The starting design is a 74-residue minibinder whose four helices are modelled against a 5-formyltetrahydrofolate cyclo-ligase from Chlamydiota. Every structure and every verdict on binding here comes from computation, not experiment.

Target: MTYTKNKIRKEFIKIRNEIPFTRRAIAEKKAFKKIYSLNFSKILSFAPKTKEINIWNLNKKLAFENKLYLPKTVANELQIYEITDLDTQLIKGKFNILEPDPSKCKKADSIDISCVLVPAIVFDKNNNRLGYGRGFYDRFLKDLTCPILGIGFLEQLSKNMLPIEKHDIKLNHLLLF

Starting binder: MNEELELHELMFQEAQESVDDEKIKKEKKKSFDKIIKEVEKEITPSMSEDEIEDIIFDKLEKDPNLEELYNSLA

Computed backbone of the complex, before any changes:
Amino acid sequence: MTYTKNKIRKEFIKIRNEIPFTRRAIAEKKAFKKIYSLNFSKILSFAPKTKEINIWNLNKKLAFENKLYLPKTVANELQIYEITDLDTQLIKGKFNILEPDPSKCKKADSIDISCVLVPAIVFDKNNNRLGYGRGFYDRFLKDLTCPILGIGFLEQLSKNMLPIEKHDIKLNHLLLF
Amino acid sequence: MNEELELHELMFQEAQESVDDEKIKKEKKKSFDKIIKEVEKEITPSMSEDEIEDIIFDKLEKDPNLEELYNSLA
Repeated sequence: MTYTKNKIRKEFIKIRNEIPFTRRAIAEKKAFKKIYSLNFSKILSFAPKTKEINIWNLNKKLAFENKLYLPKTVANELQIYEITDLDTQLIKGKFNILEPDPSKCKKADSIDISCVLVPAIVFDKNNNRLGYGRGFYDRFLKDLTCPILGIGFLEQLSKNMLPIEKHDIKLNHLLLF
Repeated sequence: MNEELELHELMFQEAQESVDDEKIKKEKKKSFDKIIKEVEKEITPSMSEDEIEDIIFDKLEKDPNLEELYNSLA
């Protein structure tokens, strides 16, 4: 099972890395419009890494409207923080990974979240996802009852069913662009 | 090369693309390569893929030059 998961991860990391710039730009505009139109009041978004679908423009608008929450990994668990200003409330490390600065933003309770946006390496047609294997989202999301939306590029959809383990979270919907 | 190590090389290469400072890139690459060589020496044919993955993550997430990346993977 794990060996099969890692072969799938390698395949889809390469697929995602090869998506052309112009295709990415179109997808990212569509993602902004679609996600914003859903009009959720308190959104736990993500800080997209280099090759993930870039939703920073959405995050900026949500922060301005007091709707944005972002995760930070602490001691192998996700903590969530209310973000109202992307320019002052995030810390950038040496890998240019952005995460909430706990000294400048308020930690939030997961009960306050009305929607979660979740990235992945790959998704399947049964709303399963495969991430990097650390289980951060799976552990965080298991007790939440709000909608959990997988966000990515159309190219990240596997034709085959992903191998599923007992602790893997199933998403409510996929929004692929 | 071992399938697990290949995955981690791809993940590291992806993360390096976002690093602007070439001196920092070189330092992180040095640390990464050292750890990969250590893991290669510790892997045995009897180990499961889960056991290999645990060794890899344990070493990478504890390295001062790499922990930011590996503690942030979701």

The binder's first helix lies along a basic target helix, pairing Glu3 and Glu6 with target Lys10 while Leu7 and Leu10 add nonpolar contact. Binder Phe12, Ala15, Val19 and Leu69 gather around the target's loop residue Phe95. The third helix reaches the target's N-terminus and Arg134, and the tail rests by target Tyr132. This design is the current lead until a mutant outperforms it.

## Mutant 1: Glu14→Asn

Binder Glu14, in the first helix, forms a salt bridge with target Arg16, hydrogen-bonds to Tyr132 and leans on Lys51. With asparagine here, predicted affinity is about the same, and the lead stands. The shorter, neutral side chain bonds to target Asn17 instead, which may offset the lost contacts.

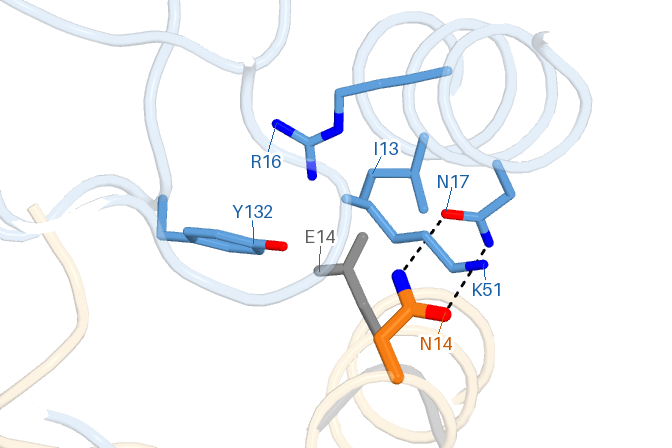
Glu14→Asn, with the old side chain in gray, the new in orange, and target residues including Arg16, Asn17 and Tyr132 in blue. Dashes in these pictures mark polar contacts in a single prediction; the text counts only contacts that most of the models share.

## Mutant 2: Glu17→Arg/Glu49→Asp

Glu17 in the binder's first helix pairs with target Lys51, while Glu49 in its third bonds to the backbone of target Tyr3. The mutant comes out behind in the prediction and cannot be placed reliably. Arginine may repel the lysine, or aspartate may fall short of its partner.

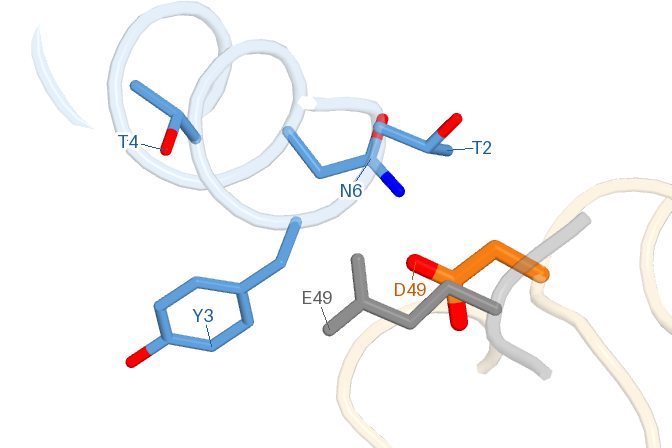
Glu49→Asp beside target Thr2, Tyr3, Thr4 and Asn6.

## Mutant 3: Glu61→Lys

This replacement reverses a third-helix charge that pairs with target Arg134. The prediction is essentially unchanged, so the lead keeps glutamate. The lysine only grazes target Asn76, suggesting that the original salt bridge contributes little.

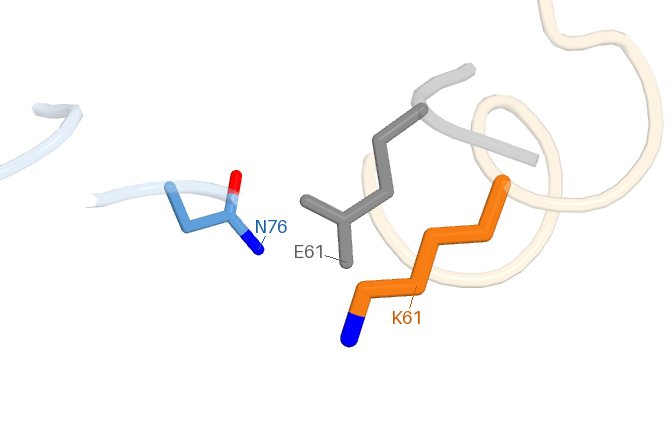
Glu61→Lys near target Asn76, with the old binder laid onto the new pose.

## Mutant 4: Phe12→Asp/Phe57→Ile

Binder Phe12, in the first helix, rests against target Phe95, and binder Phe57, in the third, against target Arg134. Together the replacements are expected to hurt. No dependable pose emerges, but a charge beside a hydrophobic patch and the loss of either ring are plausible costs.

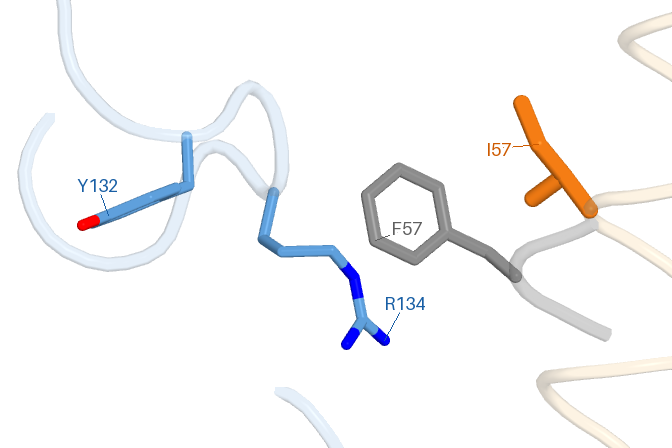
Phe57→Ile near target Tyr132 and Arg134, with the mutant laid onto the earlier pose.

## Mutant 5: Ala15→Val/Ala74→Phe

The first helix's Ala15 touches target Phe95. The binder's last residue, Ala74, meets target Tyr137 and the backbone of Tyr132. Predicted affinity is lower with both enlarged, and the binding geometry becomes uncertain. Either site may be too tight for its new side chain.

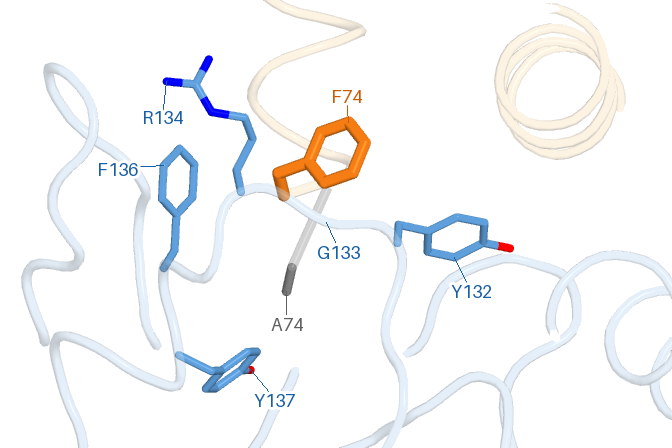
Ala74→Phe among target Tyr132, Arg134, Phe136 and Tyr137.

## Mutant 6: Ser18→Leu

Ser18 ends the binder's first helix, hydrogen-bonding to the backbone of target Phe95 and, through its own backbone, to target Asn96. The mutant is expected to be a weaker binder. Its placement is unresolved, but leucine has no hydroxyl and probably crowds a spot suited to a small polar group.

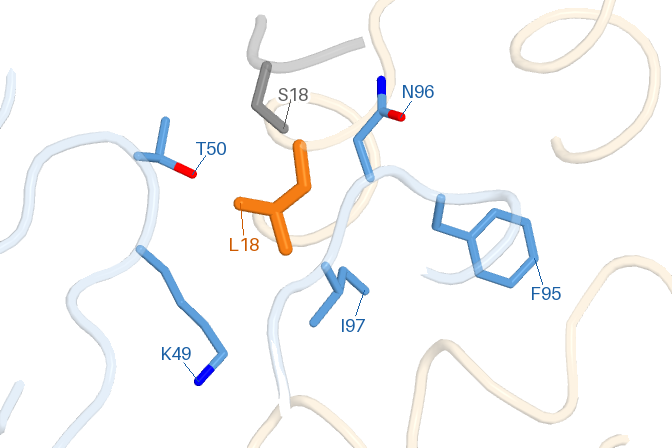
Ser18→Leu near target Lys49, Phe95 and Asn96.

## Mutant 7: Ile24→Lys/Glu68→Arg

Ile24 in the binder's second helix touches target Lys94, and Glu68 in its fourth bonds to the backbone of target Gly93, Lys94 and Phe95. This pair comes out behind in the prediction, without a trustworthy pose. Both add positive charge near a target lysine, and arginine cannot accept hydrogen bonds as a carboxylate does, so either could be responsible.

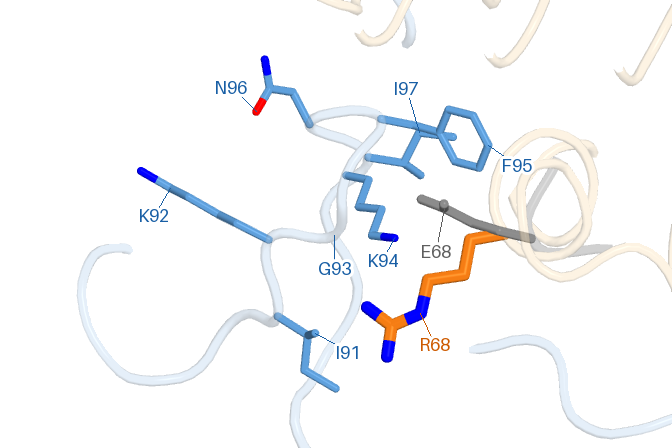
Glu68→Arg against the target stretch from Ile91 to Ile97.

## Mutant 8: Lys28→Gln/Leu73→Met

Lys28, in the binder's second helix, lies against target Lys94 and Phe95, while Leu73 in the tail contacts target Tyr132. Predicted affinity is far higher, and this mutant becomes the current lead.

Gln28 still touches target Phe95 and now bonds to the backbone of Lys94, and Met73 stays on target Tyr132. Binder Leu66 and Glu68 gain contacts with target Phe95 and Ile97, respectively. Removing a positive charge beside a lysine may help, as may methionine's flexibility, but this comparison cannot divide the credit.

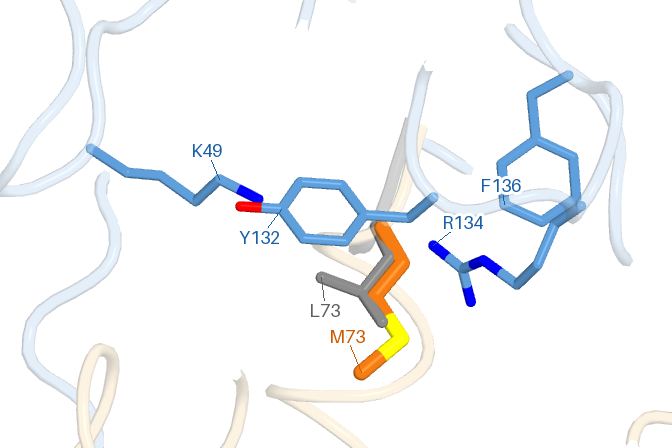
Leu73→Met beside target Lys49, Tyr132, Arg134 and Phe136.

## Mutant 9: Ala74→Gln

In the current lead, the terminal Ala74 sits against target Phe136 and Tyr137. Glutamine comes out about level in the prediction and is not kept. It retains both contacts and adds hydrogen bonds to target Thr73 and, by its backbone, Arg129. These may only repay the cost of shedding water.

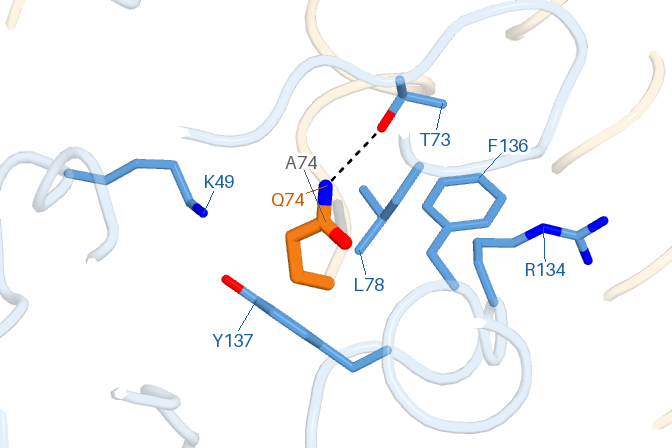
Ala74→Gln near target Thr73, Phe136 and Tyr137.

## Mutant 10: Glu17→Asp/Glu68→Pro

Binder Glu17 pairs with target Lys51, and binder Glu68 now holds the backbone of target Gly93, Lys94, Phe95 and Ile97. The combination is expected to hurt. Both new residues merely brush the target, and binder Gln28 loses its hydrogen bond. Aspartate seems too short, while proline removes the carboxylate and may distort the fourth helix.

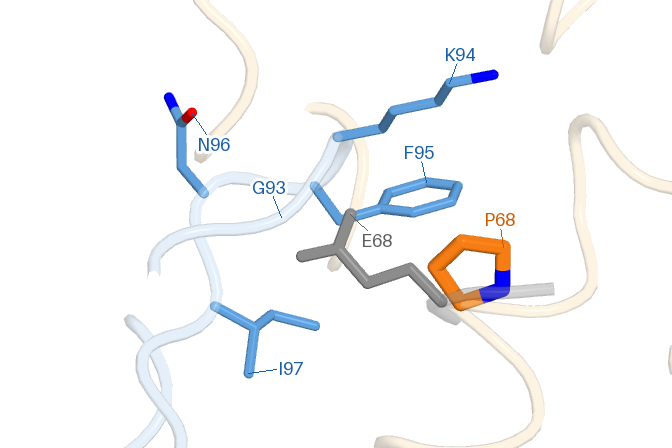
Glu68→Pro alongside target Gly93, Lys94, Phe95 and Ile97.

## Mutant 11: Ser18→Asp/Tyr70→Ser

Binder Ser18 bonds to the target's Phe95 loop, and Tyr70, in the fourth helix, contacts target Asn76 and Arg134. Predicted affinity is lower. The binder shifts, with Asp18 turning to target Lys49 and Thr50 and Ser70 finding no lasting partner. Losing either the loop hydrogen bonds or the aromatic ring could explain the drop.

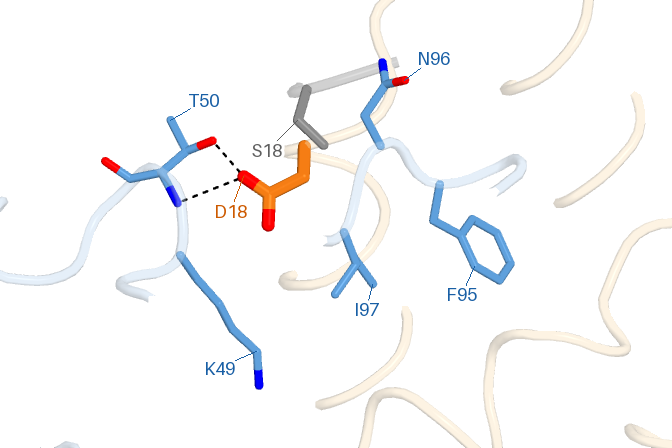
Ser18→Asp with target Lys49, Thr50, Phe95 and Asn96.

## Mutant 12: Glu4→Thr

Near the start of the binder's first helix, Glu4 hydrogen-bonds to target Asn6. Threonine is expected to help, and it joins the current lead. It bonds to the same residue, so the contacts do not explain the gain. Perhaps a shorter side chain gives up less freedom on binding.

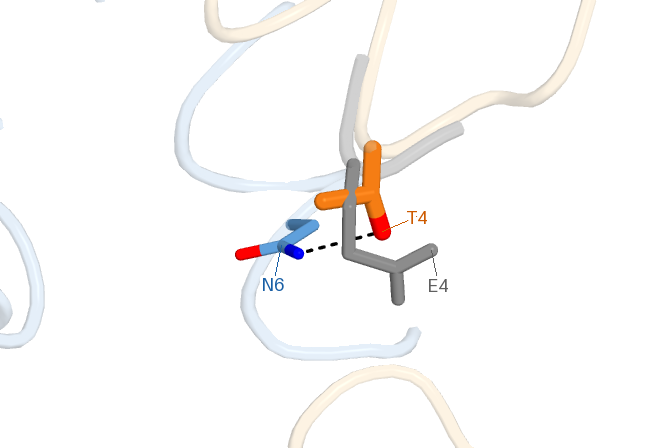
Glu4→Thr next to target Asn6.

## Mutant 13: Glu14→Ala/Phe57→Leu

Binder Glu14 engages target Arg16, Lys51 and Tyr132, while binder Phe57 lies on target Arg134. The mutant comes out far behind in the prediction, with no credible placement. Since asparagine was tolerated at position 14, suspicion falls on the missing ring, although alanine also lacks asparagine's polar group.

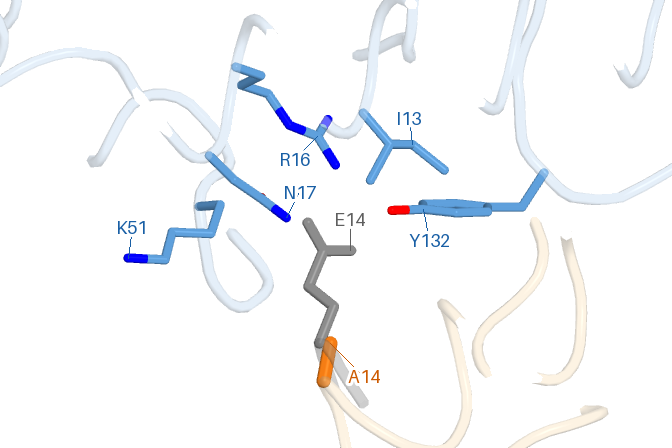
Glu14→Ala near target Arg16, Lys51 and Tyr132.

## Mutant 14: Glu53→Asp/Ala74→Gly

Glu53, in the binder's third helix, bonds to target Asn6, and the terminal Ala74 touches target Phe136 and Tyr137. This mutant is expected to be a stronger binder and takes over as the current lead.

Asp53 keeps the bond, and the Gly74 backbone reaches target Arg129. Binder Tyr70 gains contact with target Asn76 and Phe136, and binder Glu61 bonds to that same asparagine. A more flexible end may let its neighbors settle, though the shorter acid could matter as well.

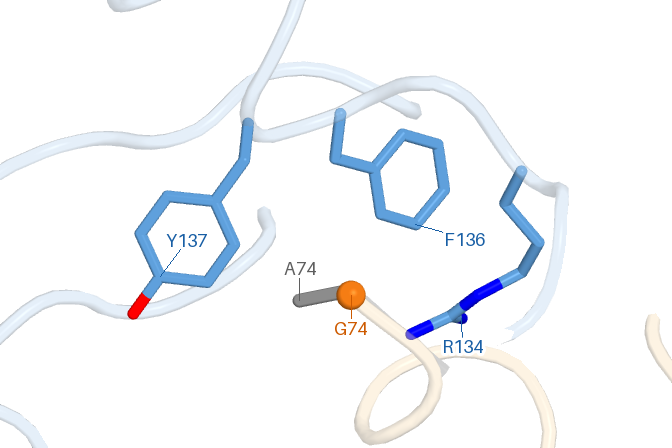
Ala74→Gly beside target Arg134, Phe136 and Tyr137.

## Mutant 15: Met73→Leu

The tail's Met73, resting on target Tyr132, returns to its starting identity. Predicted affinity is lower, so methionine stays. Leucine touches target Tyr132 and Lys49, but contacts change elsewhere, and binder Glu68 loses its bond to target Gly93. An unbranched chain probably fits better, which suggests that methionine contributes to the gain in mutant 8.

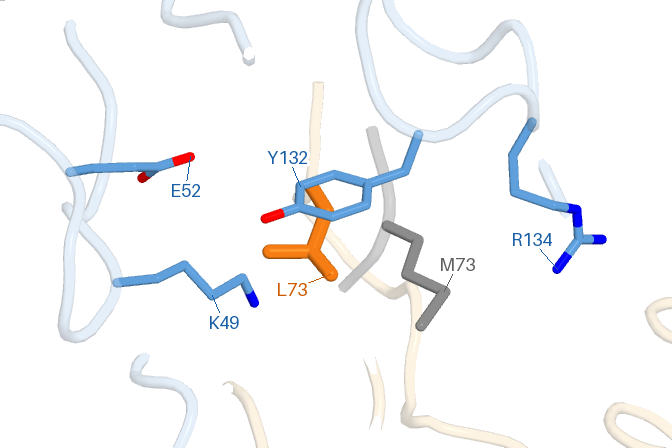
Met73→Leu among target Lys49, Glu52, Tyr132 and Arg134.

## Mutant 16: Asn65→Ser

Asn65, in the loop before the binder's fourth helix, only skims target Lys94 and Phe95. Serine makes no appreciable difference to the prediction and is not adopted. It has just a glancing contact with target Phe95, consistent with a peripheral position.

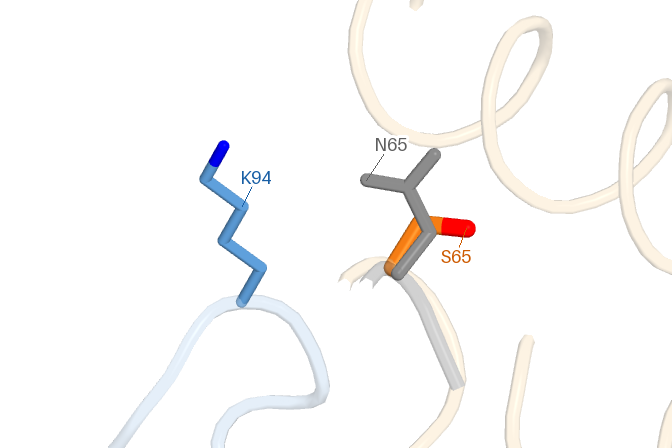
Asn65→Ser near target Lys94.

## Mutant 17: Asp50→Ile

Asp50, in the binder's third helix, sits near another negative charge, target Glu165. Predicted affinity holds about steady, and the lead is unchanged. Isoleucine hardly reaches the glutamate, and any repulsion it relieves is probably weak.

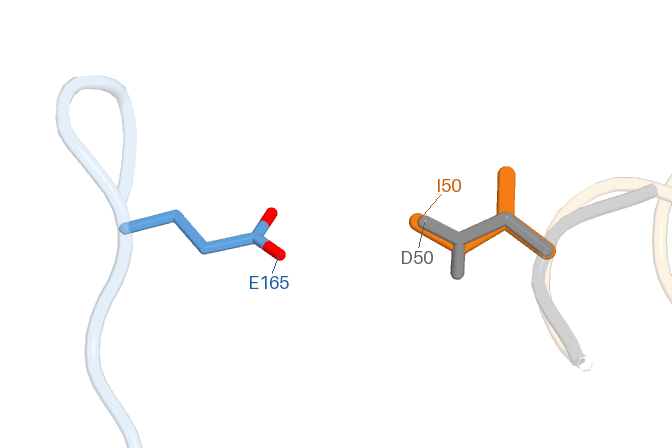
Asp50→Ile beside target Glu165.

## Mutant 18: Glu14→Asp/Glu49→Leu

Binder Glu14 contacts target Arg16, Lys51 and Tyr132, while binder Glu49 now bonds to target Thr4 and touches Asn6. The mutant is expected to be a much weaker binder, and no reliable complex results. Leucine cannot make the side-chain hydrogen bond, and aspartate may misplace its charge, but their effects cannot be separated.

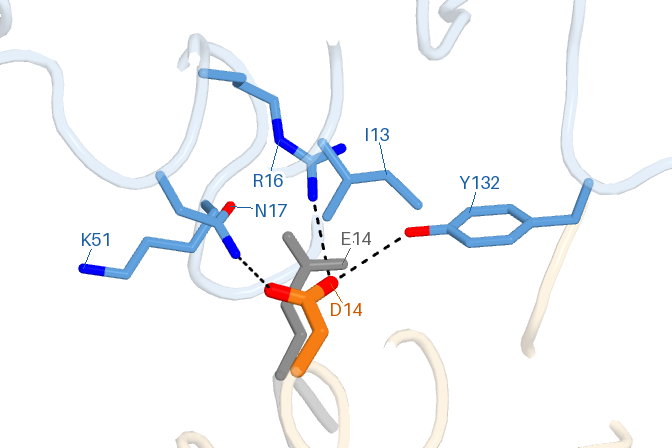
Glu14→Asp near target Arg16, Asn17, Lys51 and Tyr132.

## What the target wants

The best design overall is mutant 14, which carries Glu4→Thr/Lys28→Gln/Glu53→Asp/Leu73→Met/Ala74→Gly. Its interface is modelled with confidence, and its predicted affinity is far higher than that of the start.

Final binder: MNETLELHELMFQEAQESVDDEKIKKEQKKSFDKIIKEVEKEITPSMSEDEIDDIIFDKLEKDPNLEELYNSMG

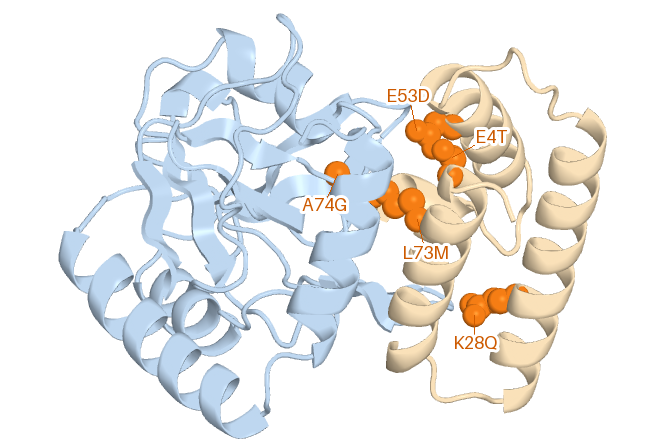
The final complex, with the target in pale blue, the binder in pale orange and side chains that differ from the start as orange spheres.

The predictions favor a binder that surrounds target Phe95 with nonpolar side chains, including Phe12, Ala15 and Leu69, and secures the nearby backbone through a small Ser18, a neutral Gln28 and an acidic Glu68. Along the target's basic helix, the best design combines acids at binder positions 3 and 6 with leucines at 7 and 10, all untested here. Short hydrogen-bonding residues are favored opposite target Asn6, methionine against target Tyr132, and glycine at the binder's end. Single replacements support Thr4, Ser18 and Met73, whereas Gln28, Asp53 and Gly74 are supported only in pairs.

Binder positions 50, 61 and 65 tolerate the replacements tried, as position 14 does asparagine. The predictions argue against bulk at 18 and, less directly because the evidence comes from pairs, against removing the rings at 12, 57 and 70, replacing the glutamates at 17, 49 and 68, enlarging 15 and 74 together, or adding positive charge beside the target's lysines.